Designing a nanobody against MraZ

This site on MraZ, a transcriptional regulator from Chloroflexota, poses a mixed chemical problem. Exposed backbone groups and a charged glutamate lie beside aromatic, aliphatic and proline side chains, so a binder must cover nonpolar surface while replacing the hydrogen bonds that polar groups make with water.

The target sequence is MWGIVGGNAAMLGGQYECRLDQKGRIAVPAKLRKEFDAGLVLTRGVDKCLVLYSPTEWQKVAEKHSYSPFSPSKERMLNRLMFANSYELGLDGQGRIQIPPPLREHAQITDAVVIIGQNTYAEVWSKEQWDNQKLLIDEQAWQLAEGIEKR

The starting nanobody sequence is QVQLQESGGGLVQPGGSLTLSCAASGYTFDIGEMGWFRQAPGKENEGVAAITKISRLTTYADSVKGRFTISRDNAKDTVYLRMNSLKPEDTAIYYCASKKGDRLGGGEFDYWGQGTQVTVSS

Computed backbone of the complex, before any changes:
């Protein structure tokens, strides 16, 4: 249920903050780097976030969705949206990855970043988008409570 | 500009083995995922095997799983296809191909070789 991979001293629930540098790179948290030493796959999320997969987890996702590098244009629309935005990246000598510009645009990442561990994968959010997501959830919960009364 | 050159094709008996090689040259720093396609007479190109650059994740066509093995040597910018237990239906021109950069999905392979003939015949 809780797939938290995170810092023991600085983070609650596996949240890690960092910043995008001038070359478009972010530092992968030290606690997560072992999962990505042999490479990783970065793709867009359904929300305005990115998803970071280990190679092993990426293979499971690709197999589940019948992904094929040979005929990507014949995939279903949802699979095409997800797999057409996938990039294989490696950590540099300082544990950083360079986020491709299309993915930065999708997730609206310009500066502050929050990385959230999710057991077998991670999510990458702009700080602003993550804070907005939390506020929207709180507002929706409040509106649902009021909506029940307004019926 | 990237150039891909296949080698290792030839005539082999059913049940035999061959290893194909594909060497990349030119602007090879932008070579990403590599793969093999084949075209039999009167048929369309079909994907055979592919391998990613960093994690070396492999994908195989169902018809060759368990018989063919793809590998790559990034220091030599070369991809290999070891083909075991060859069957007459494996007869085709085999083409090496590569995707540009770090892209995994979203399109066709960008660079193509000229092909090498593999013939499996009694």
């Amino acid at each position: 249920m809780w797939g938290i991979v995170g810092g023991n001293a600085a983070m609650l629930g596996g949240q890690y903050e960092c910043r995008l540098d001038q070359k478009g790179r972010i530092a992968v948290p030290a606690k997560l780097r072992k999962e990505f030493d042999a490479g990783l796959v970065l793709t867009r999320g359904v929300d305005k976030c990115l998803v970071l997969y280990s190679p092993t987890e990426w293979q499971k996702v690709a197999e589940k969705h019948s992904y094929s590098p040979f005929s990507p244009s014949k995939e279903r629309m949802l699979n095409r949206l997800m797999f057409a935005n996938s990039y294989e990246l490696g950590l540099d000598g300082q544990g950083r990855i360079q986020i491709p510009p299309p993915l930065r645009e999708h997730a609206q990442i310009t500066d502050a970043v929050v990385i959230i561990g999710q057991n077998t994968y991670a999510e990458v959010w702009s700080k602003e988008q993550w804070d907005n997501q939390k506020l929207l959830i709180d507002e929706q919960a409040w509106q649902l409570a009021e909506g029940i009364e307004k019926r | 500009q990237v150039q891909l050159q296949e080698s290792g094709g030839g005539l082999v008996q059913p049940g035999g083995s061959l290893t194909l090689s594909c060497a990349a040259s030119g602007y090879t720093f932008d070579i990403g995922e590599m793969g093999w396609f084949r075209q039999a007479p009167g048929k369309e190109n079909e994907g055979v095997a592919a391998i990613t650059k960093i994690s070396r994740l492999t994908t195989y066509a169902d018809s060759v799983k368990g018989r063919f093995t793809i590998s790559r040597d990034n220091a030599k910018d070369t991809v290999y296809l070891r083909m075991n237990s060859l069957k007459p239906e494996d007869t085709a021109i085999y083409y090496c191909a590569s995707k540009k950069g770090d892209r995994l999905g979203g399109g066709e392979f960008d660079y193509w070789g000229q092909g090498t003939q593999v013939t499996v015949s009694s």

All structures and outcomes here are computed rather than measured, with each effect drawn from a comparison of modelled interfaces. Residues are numbered sequentially along each chain, not by an antibody scheme. Each mutant is made from and compared with the reference, the best design so far.

1. What does p.Ser55Leu do in CDR2, where the serine rests against target Pro55 and hydrogen-bonds to target Glu88 and the Ala38 backbone? Predicted affinity is lower, so the starting design remains the reference. Leucine contacts target Gly39, Leu40 and Pro55 and keeps its backbone bond to Glu88, but both side-chain hydrogen bonds disappear. The added nonpolar contact probably cannot repay the loss of the hydroxyl.

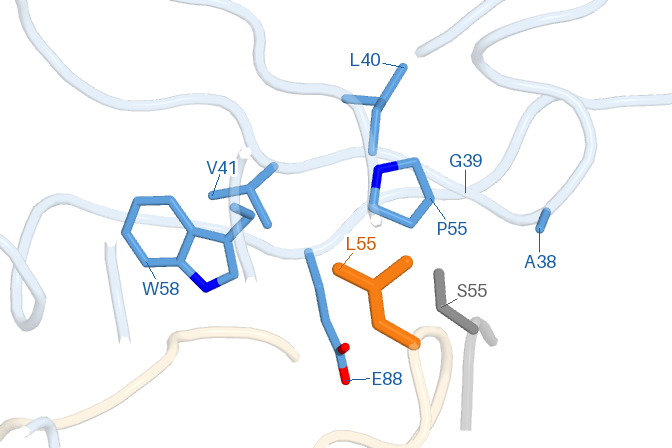
The p.Ser55Leu site, with the old side chain in gray, the new one in orange and target residues, including Ala38, Pro55 and Glu88, in blue. Here and below, any dashes link polar atoms that lie close in one sampled model; some don't hold up in repeat predictions, and the text doesn't count them.

2. In CDR3, Arg103 only grazes target Ser86 and Tyr87, and Gly107 just reaches target Pro72. How does p.Arg103Leu + p.Gly107Phe fare? Its predicted affinity is much lower. Leu103 lies against target Asn85 and Tyr87, while Phe107 finds no lasting partner. Losing a flexible glycine may strain the loop, but the contacts do not explain the drop or single out either mutation.

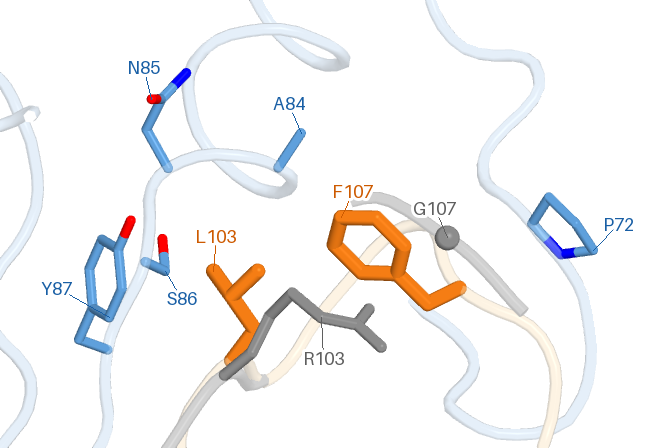
The p.Arg103Leu + p.Gly107Phe sites with target Pro72, Asn85, Ser86 and Tyr87.

3. Leu104 of CDR3 sits against target Val41, Ser86, Tyr87 and Glu88, and its backbone hydrogen-bonds to Tyr67 and Ser86. What follows from p.Leu104Tyr? Predicted affinity falls far lower. Tyrosine keeps the Ser86 bond and lies against target Trp58, Tyr67 and Ser86, giving up the other contacts and the Tyr67 bond. The larger, flat ring seems a poor match for the space leucine occupies.

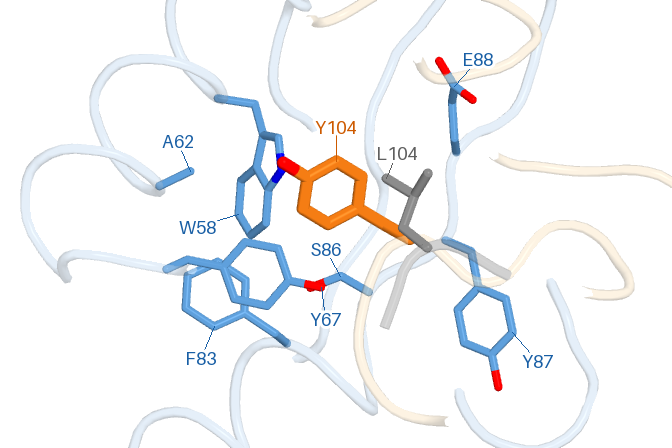
A view of p.Leu104Tyr among target Trp58, Tyr67, Ser86 and Tyr87.

4. What happens with p.Ser55Tyr + p.Asp102Ser? Binder Ser55 bonds to target Ala38 and Glu88, while Asp102 in CDR3 contacts target Tyr87 and Leu89 and pairs backbone to backbone with Glu88. The result is much lower predicted affinity. The nanobody cannot be placed reliably, so its new contacts are unknown. Crowding at binder position 55 is plausible, though either mutation could contribute.

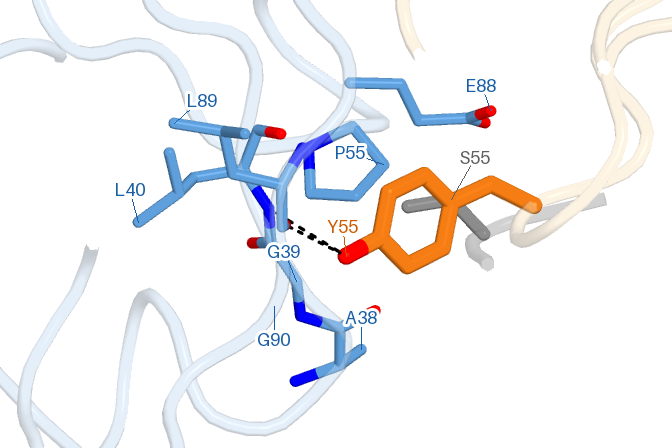
The p.Ser55Tyr site beside target Ala38, Pro55 and Glu88.

5. How does p.Asp102Ile alone do, given that the aspartate lies on target Tyr87 and Leu89? This mutant has lower predicted affinity. Isoleucine retains the Tyr87 contact and the backbone bond to target Glu88 but loses Leu89. Greater hydrophobicity is apparently not enough here, perhaps because the aspartate better suits the local shape of the loop.

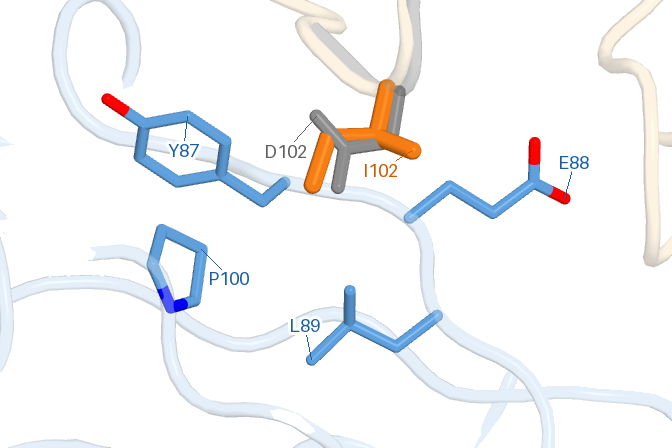
A close-up of p.Asp102Ile with target Tyr87, Glu88 and Leu89.

6. The hydroxyl of binder Ser55 bonds to acidic target Glu88 and to the Ala38 backbone. What is the effect of p.Ser55Arg? Predicted affinity is far lower, and no dependable binding arrangement emerges. Arginine could in principle pair with glutamate, but together with the leucine and tyrosine mutants, this suggests that the position needs a small hydrogen-bonding group.

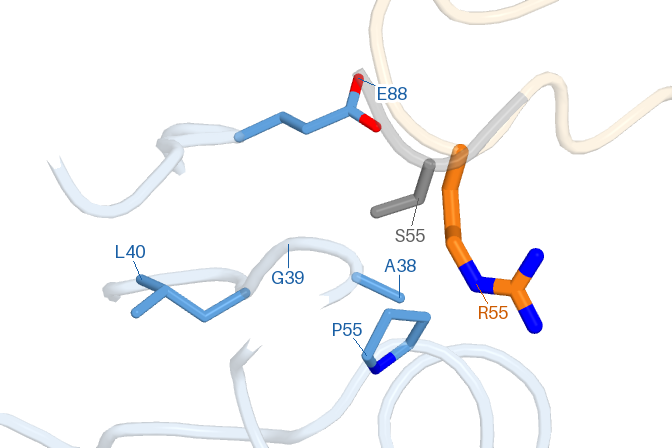
The p.Ser55Arg site near target Ala38, Pro55 and Glu88.

7. In CDR2, Ile54 covers target Glu88, Leu89 and Gly90 and bonds to Glu88 through its backbone, while Thr58 brushes target Gln59. Where does p.Ile54Arg + p.Thr58His lead? It leads to much lower predicted affinity. Arg54 keeps the isoleucine's contacts and His58 makes no consistent ones, but binder Ser55 loses its bond to target Ala38, and binder Asp102 leaves target Tyr87. The bulkier residues may unseat CDR2, though their roles cannot be separated.

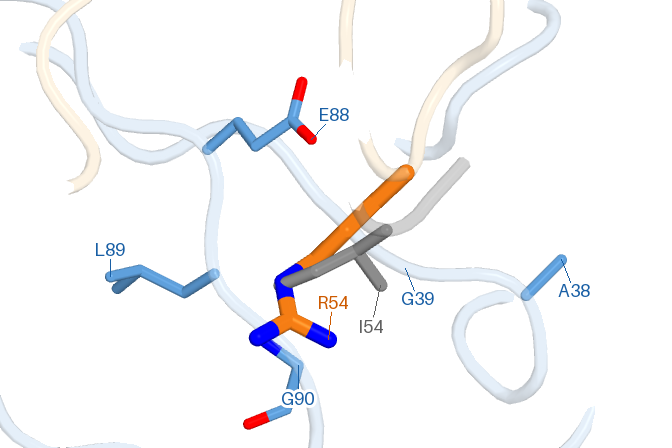
A view of p.Ile54Arg with target Ala38, Glu88, Leu89 and Gly90.

8. What comes of p.Asp102Gln + p.Leu104Phe, at the CDR3 residues whose backbones pair with target Glu88 and Ser86, respectively? Predicted affinity is lower. Gln102 keeps its bond and its contact with target Leu89 but loses Tyr87. Phe104 retains leucine's packing and adds target Trp58, yet forfeits the backbone bonds to Tyr67 and Ser86. As with tyrosine, a ring may displace the loop, although the glutamine could share the blame.

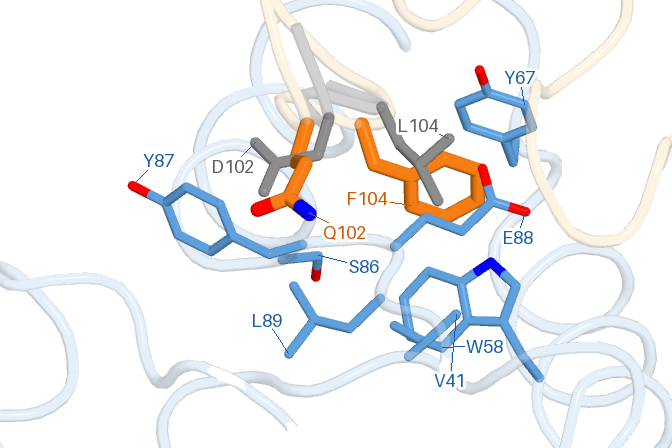
The p.Asp102Gln + p.Leu104Phe sites with target Val41, Trp58, Ser86, Tyr87 and Leu89.

9. Ala50 of CDR2 touches Phe70 in a target loop. How does p.Ala50Ile compare? It comes out lower in predicted affinity. Isoleucine meets target Tyr67 and Pro69 instead of Phe70, while binder Thr59 loses Pro69 and the backbone bond to Tyr67 passes from binder Leu104 to Gly105. The extra bulk probably shifts the target loop against the nanobody.

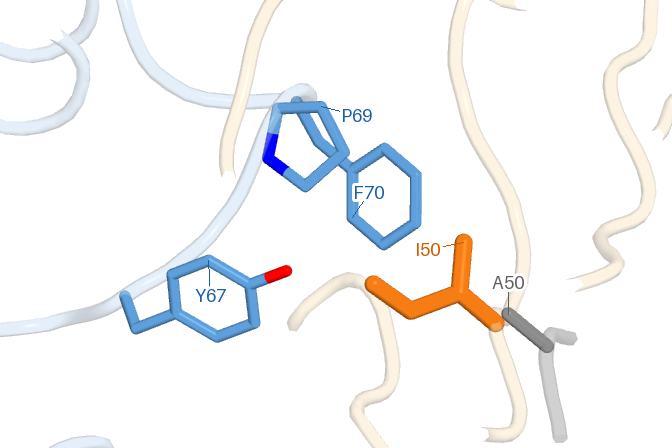
A close-up of p.Ala50Ile with target Tyr67, Pro69 and Phe70.

10. What about p.Thr58Leu + p.Thr59Ser in CDR2, where Thr58 skims target Gln59 and Thr59 rests on target Pro69? Predicted affinity is essentially unchanged, and the reference stays. Leu58 still hardly reaches Gln59, while Ser59 contacts target Pro69 and Phe70. The pair seems tolerated because one residue is peripheral and the other changes conservatively.

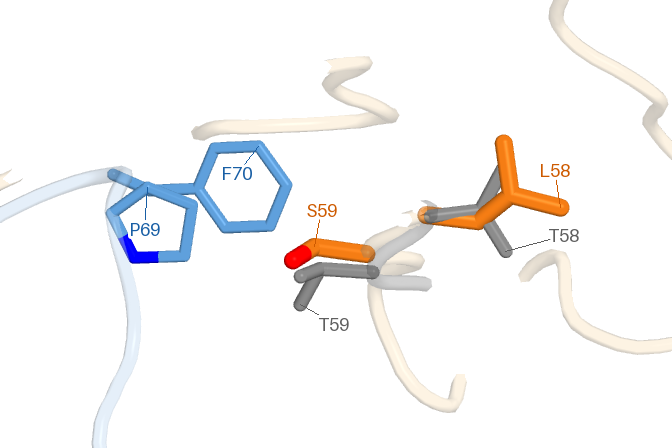
The p.Thr58Leu + p.Thr59Ser sites with target Pro69 and Phe70.

11. Binder Ala50 contacts target Phe70, and the backbone of Lys53 in CDR2 bonds to target Glu88. What does p.Ala50Met + p.Lys53Asn bring? It brings lower predicted affinity. Methionine touches target Pro69 and Phe70, and Asn53 keeps the backbone bond. The bond to target Tyr67 again moves from binder Leu104 to Gly105, hinting that bulk at position 50 alters the fit, though the loss of lysine may also matter.

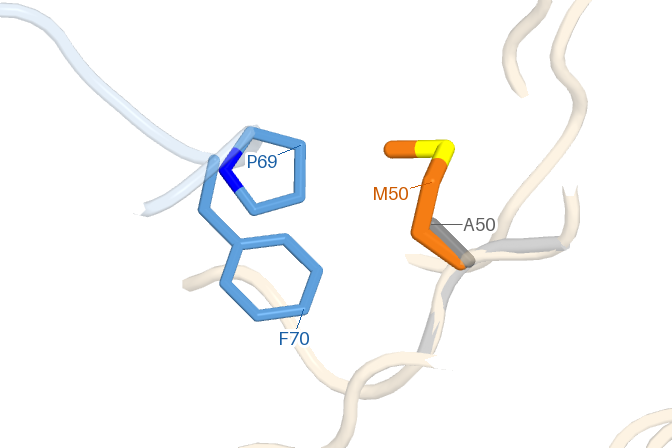
A view of p.Ala50Met beside target Pro69 and Phe70.

12. How does CDR3 respond to p.Lys99Arg + p.Leu104Asp, when Lys99 lightly meets target Tyr67 and Pro69 and Leu104 lies against target Val41 and Ser86 through Glu88? Predicted affinity is much lower. The modelled complex is too uncertain to assign contacts. Placing a carboxylate against nonpolar surface and near Glu88 is a likely cost, but the arginine is not tested separately.

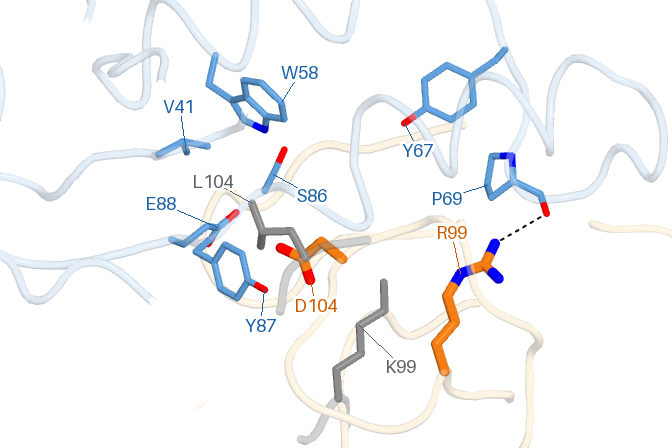
The p.Lys99Arg + p.Leu104Asp sites with target Val41, Tyr67, Pro69 and Glu88.

13. Arg56 in CDR2 scarcely contacts target Glu88, and Gly105 in CDR3 only skirts target Tyr67, Phe83, Ala84 and Ser86. What results from p.Arg56Tyr + p.Gly105Ile? Predicted affinity is higher, and both mutations enter the reference. Tyr56 remains marginal, whereas Ile105 nestles against target Val41, Trp58 and Ser86 and pairs with the Ser86 backbone. Binder Arg103 takes over from Asp102 at target Glu88 and Leu89, and binder Lys99 gains a bond to the target Pro69 backbone. CDR3 appears to slide along the target with isoleucine as its hydrophobic anchor, although neither mutation is isolated.

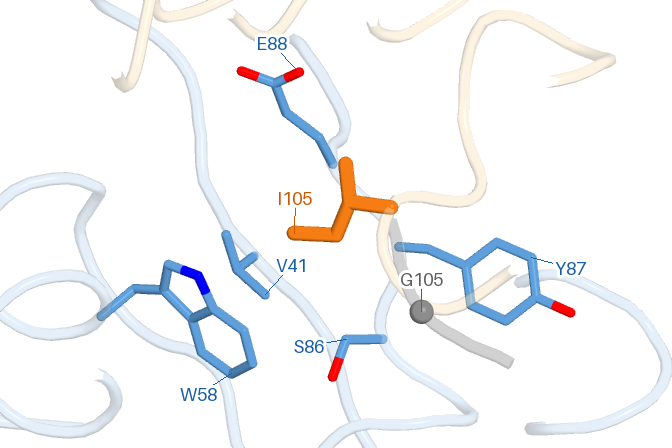
The p.Gly105Ile site, with the old binder overlaid on the new pose, among target Val41, Trp58 and Ser86.

14. Binder Arg103 now contacts target Leu89 and pairs with the Glu88 backbone. What does p.Arg103Thr do? The mutant has higher predicted affinity and becomes the reference. Threonine preserves both interactions and adds contact with target Tyr87. Its short, beta-branched side chain probably suits an extended backbone running alongside the target strand. The earlier leucine here is hard to compare, since it comes with another mutation and precedes the CDR3 shift.

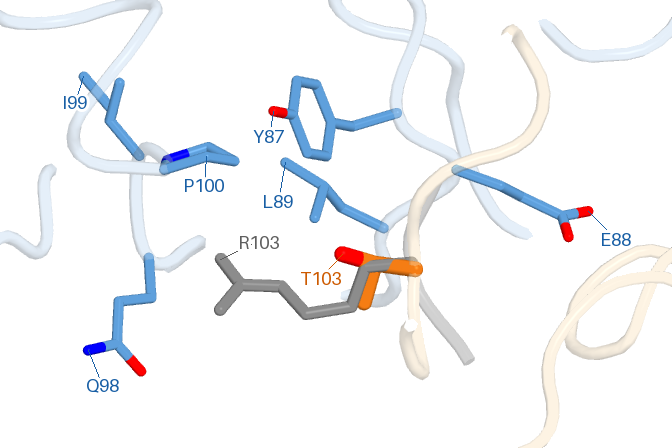
A close-up of p.Arg103Thr with target Tyr87, Glu88 and Leu89.

15. Binder Ile54 rests on target Glu88 and Leu89, with a backbone bond to Glu88. How does p.Ile54Tyr fare? Predicted affinity is much lower, so the mutation is dropped. Tyrosine holds Glu88 but loses Leu89. In CDR3, Lys99 and Gly106 lose their bonds to target Pro69 and Ser86, and Glu108 leaves target Pro72. A larger residue here may tilt the whole nanobody, which would also fit the mutant carrying Arg54.

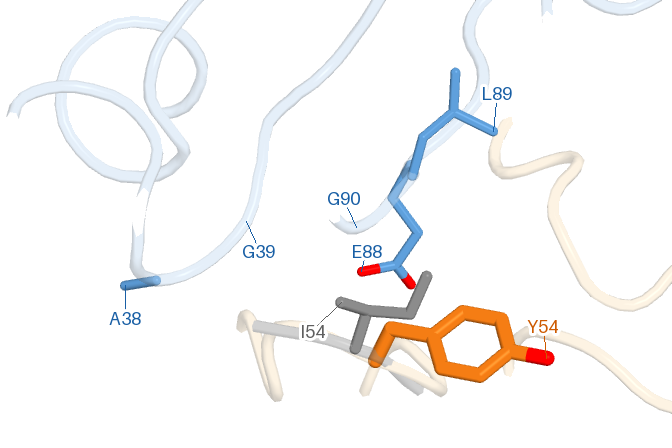
The p.Ile54Tyr site with target Glu88, Leu89 and Gly90.

The best design overall is p.Arg56Tyr + p.Arg103Thr + p.Gly105Ile. Its predicted affinity is higher than that of the starting nanobody, and its interface is modelled with moderate confidence.

Its sequence is QVQLQESGGGLVQPGGSLTLSCAASGYTFDIGEMGWFRQAPGKENEGVAAITKISYLTTYADSVKGRFTISRDNAKDTVYLRMNSLKPEDTAIYYCASKKGDTLIGGEFDYWGQGTQVTVSS

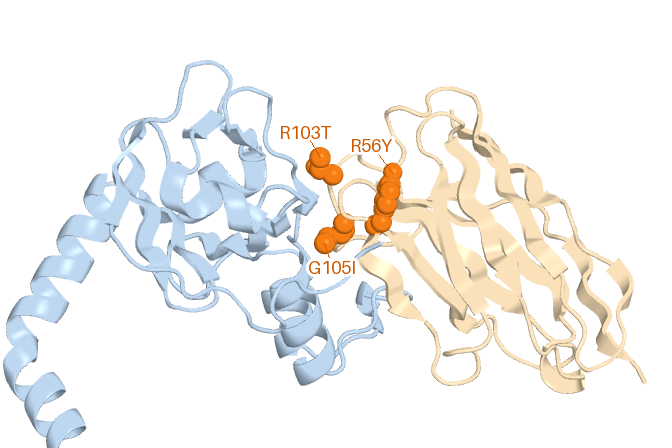
The whole final complex, with the target in pale blue, the binder in pale orange and side chains that differ from the start as orange spheres.

The predictions favor a binder that grips target Ser86 through Leu89 with two loops. In CDR2, that means a small hydroxyl at position 55 for target Ala38 and Glu88, a compact aliphatic residue at 54, and further bonds to Glu88 from Thr52 and the loop backbone. In CDR3, they favor backbone pairing with target Ser86 and Glu88, threonine at 103, and a branched aliphatic side chain against target Val41, supplied first by Leu104 and finally by Ile105. Target Phe70 is cradled by the binder's small Ala50 and aromatic Phe37 and Phe109, while binder positions 58 and 59 appear to allow some variation.

The predictions argue against larger side chains at binder positions 50, 54 and 55. In the starting CDR3 arrangement, they also disfavor replacing Asp102 or putting a ring or negative charge at 104, though part of that evidence comes from paired mutations. New nonpolar contacts tend not to pay when they cost existing hydrogen bonds.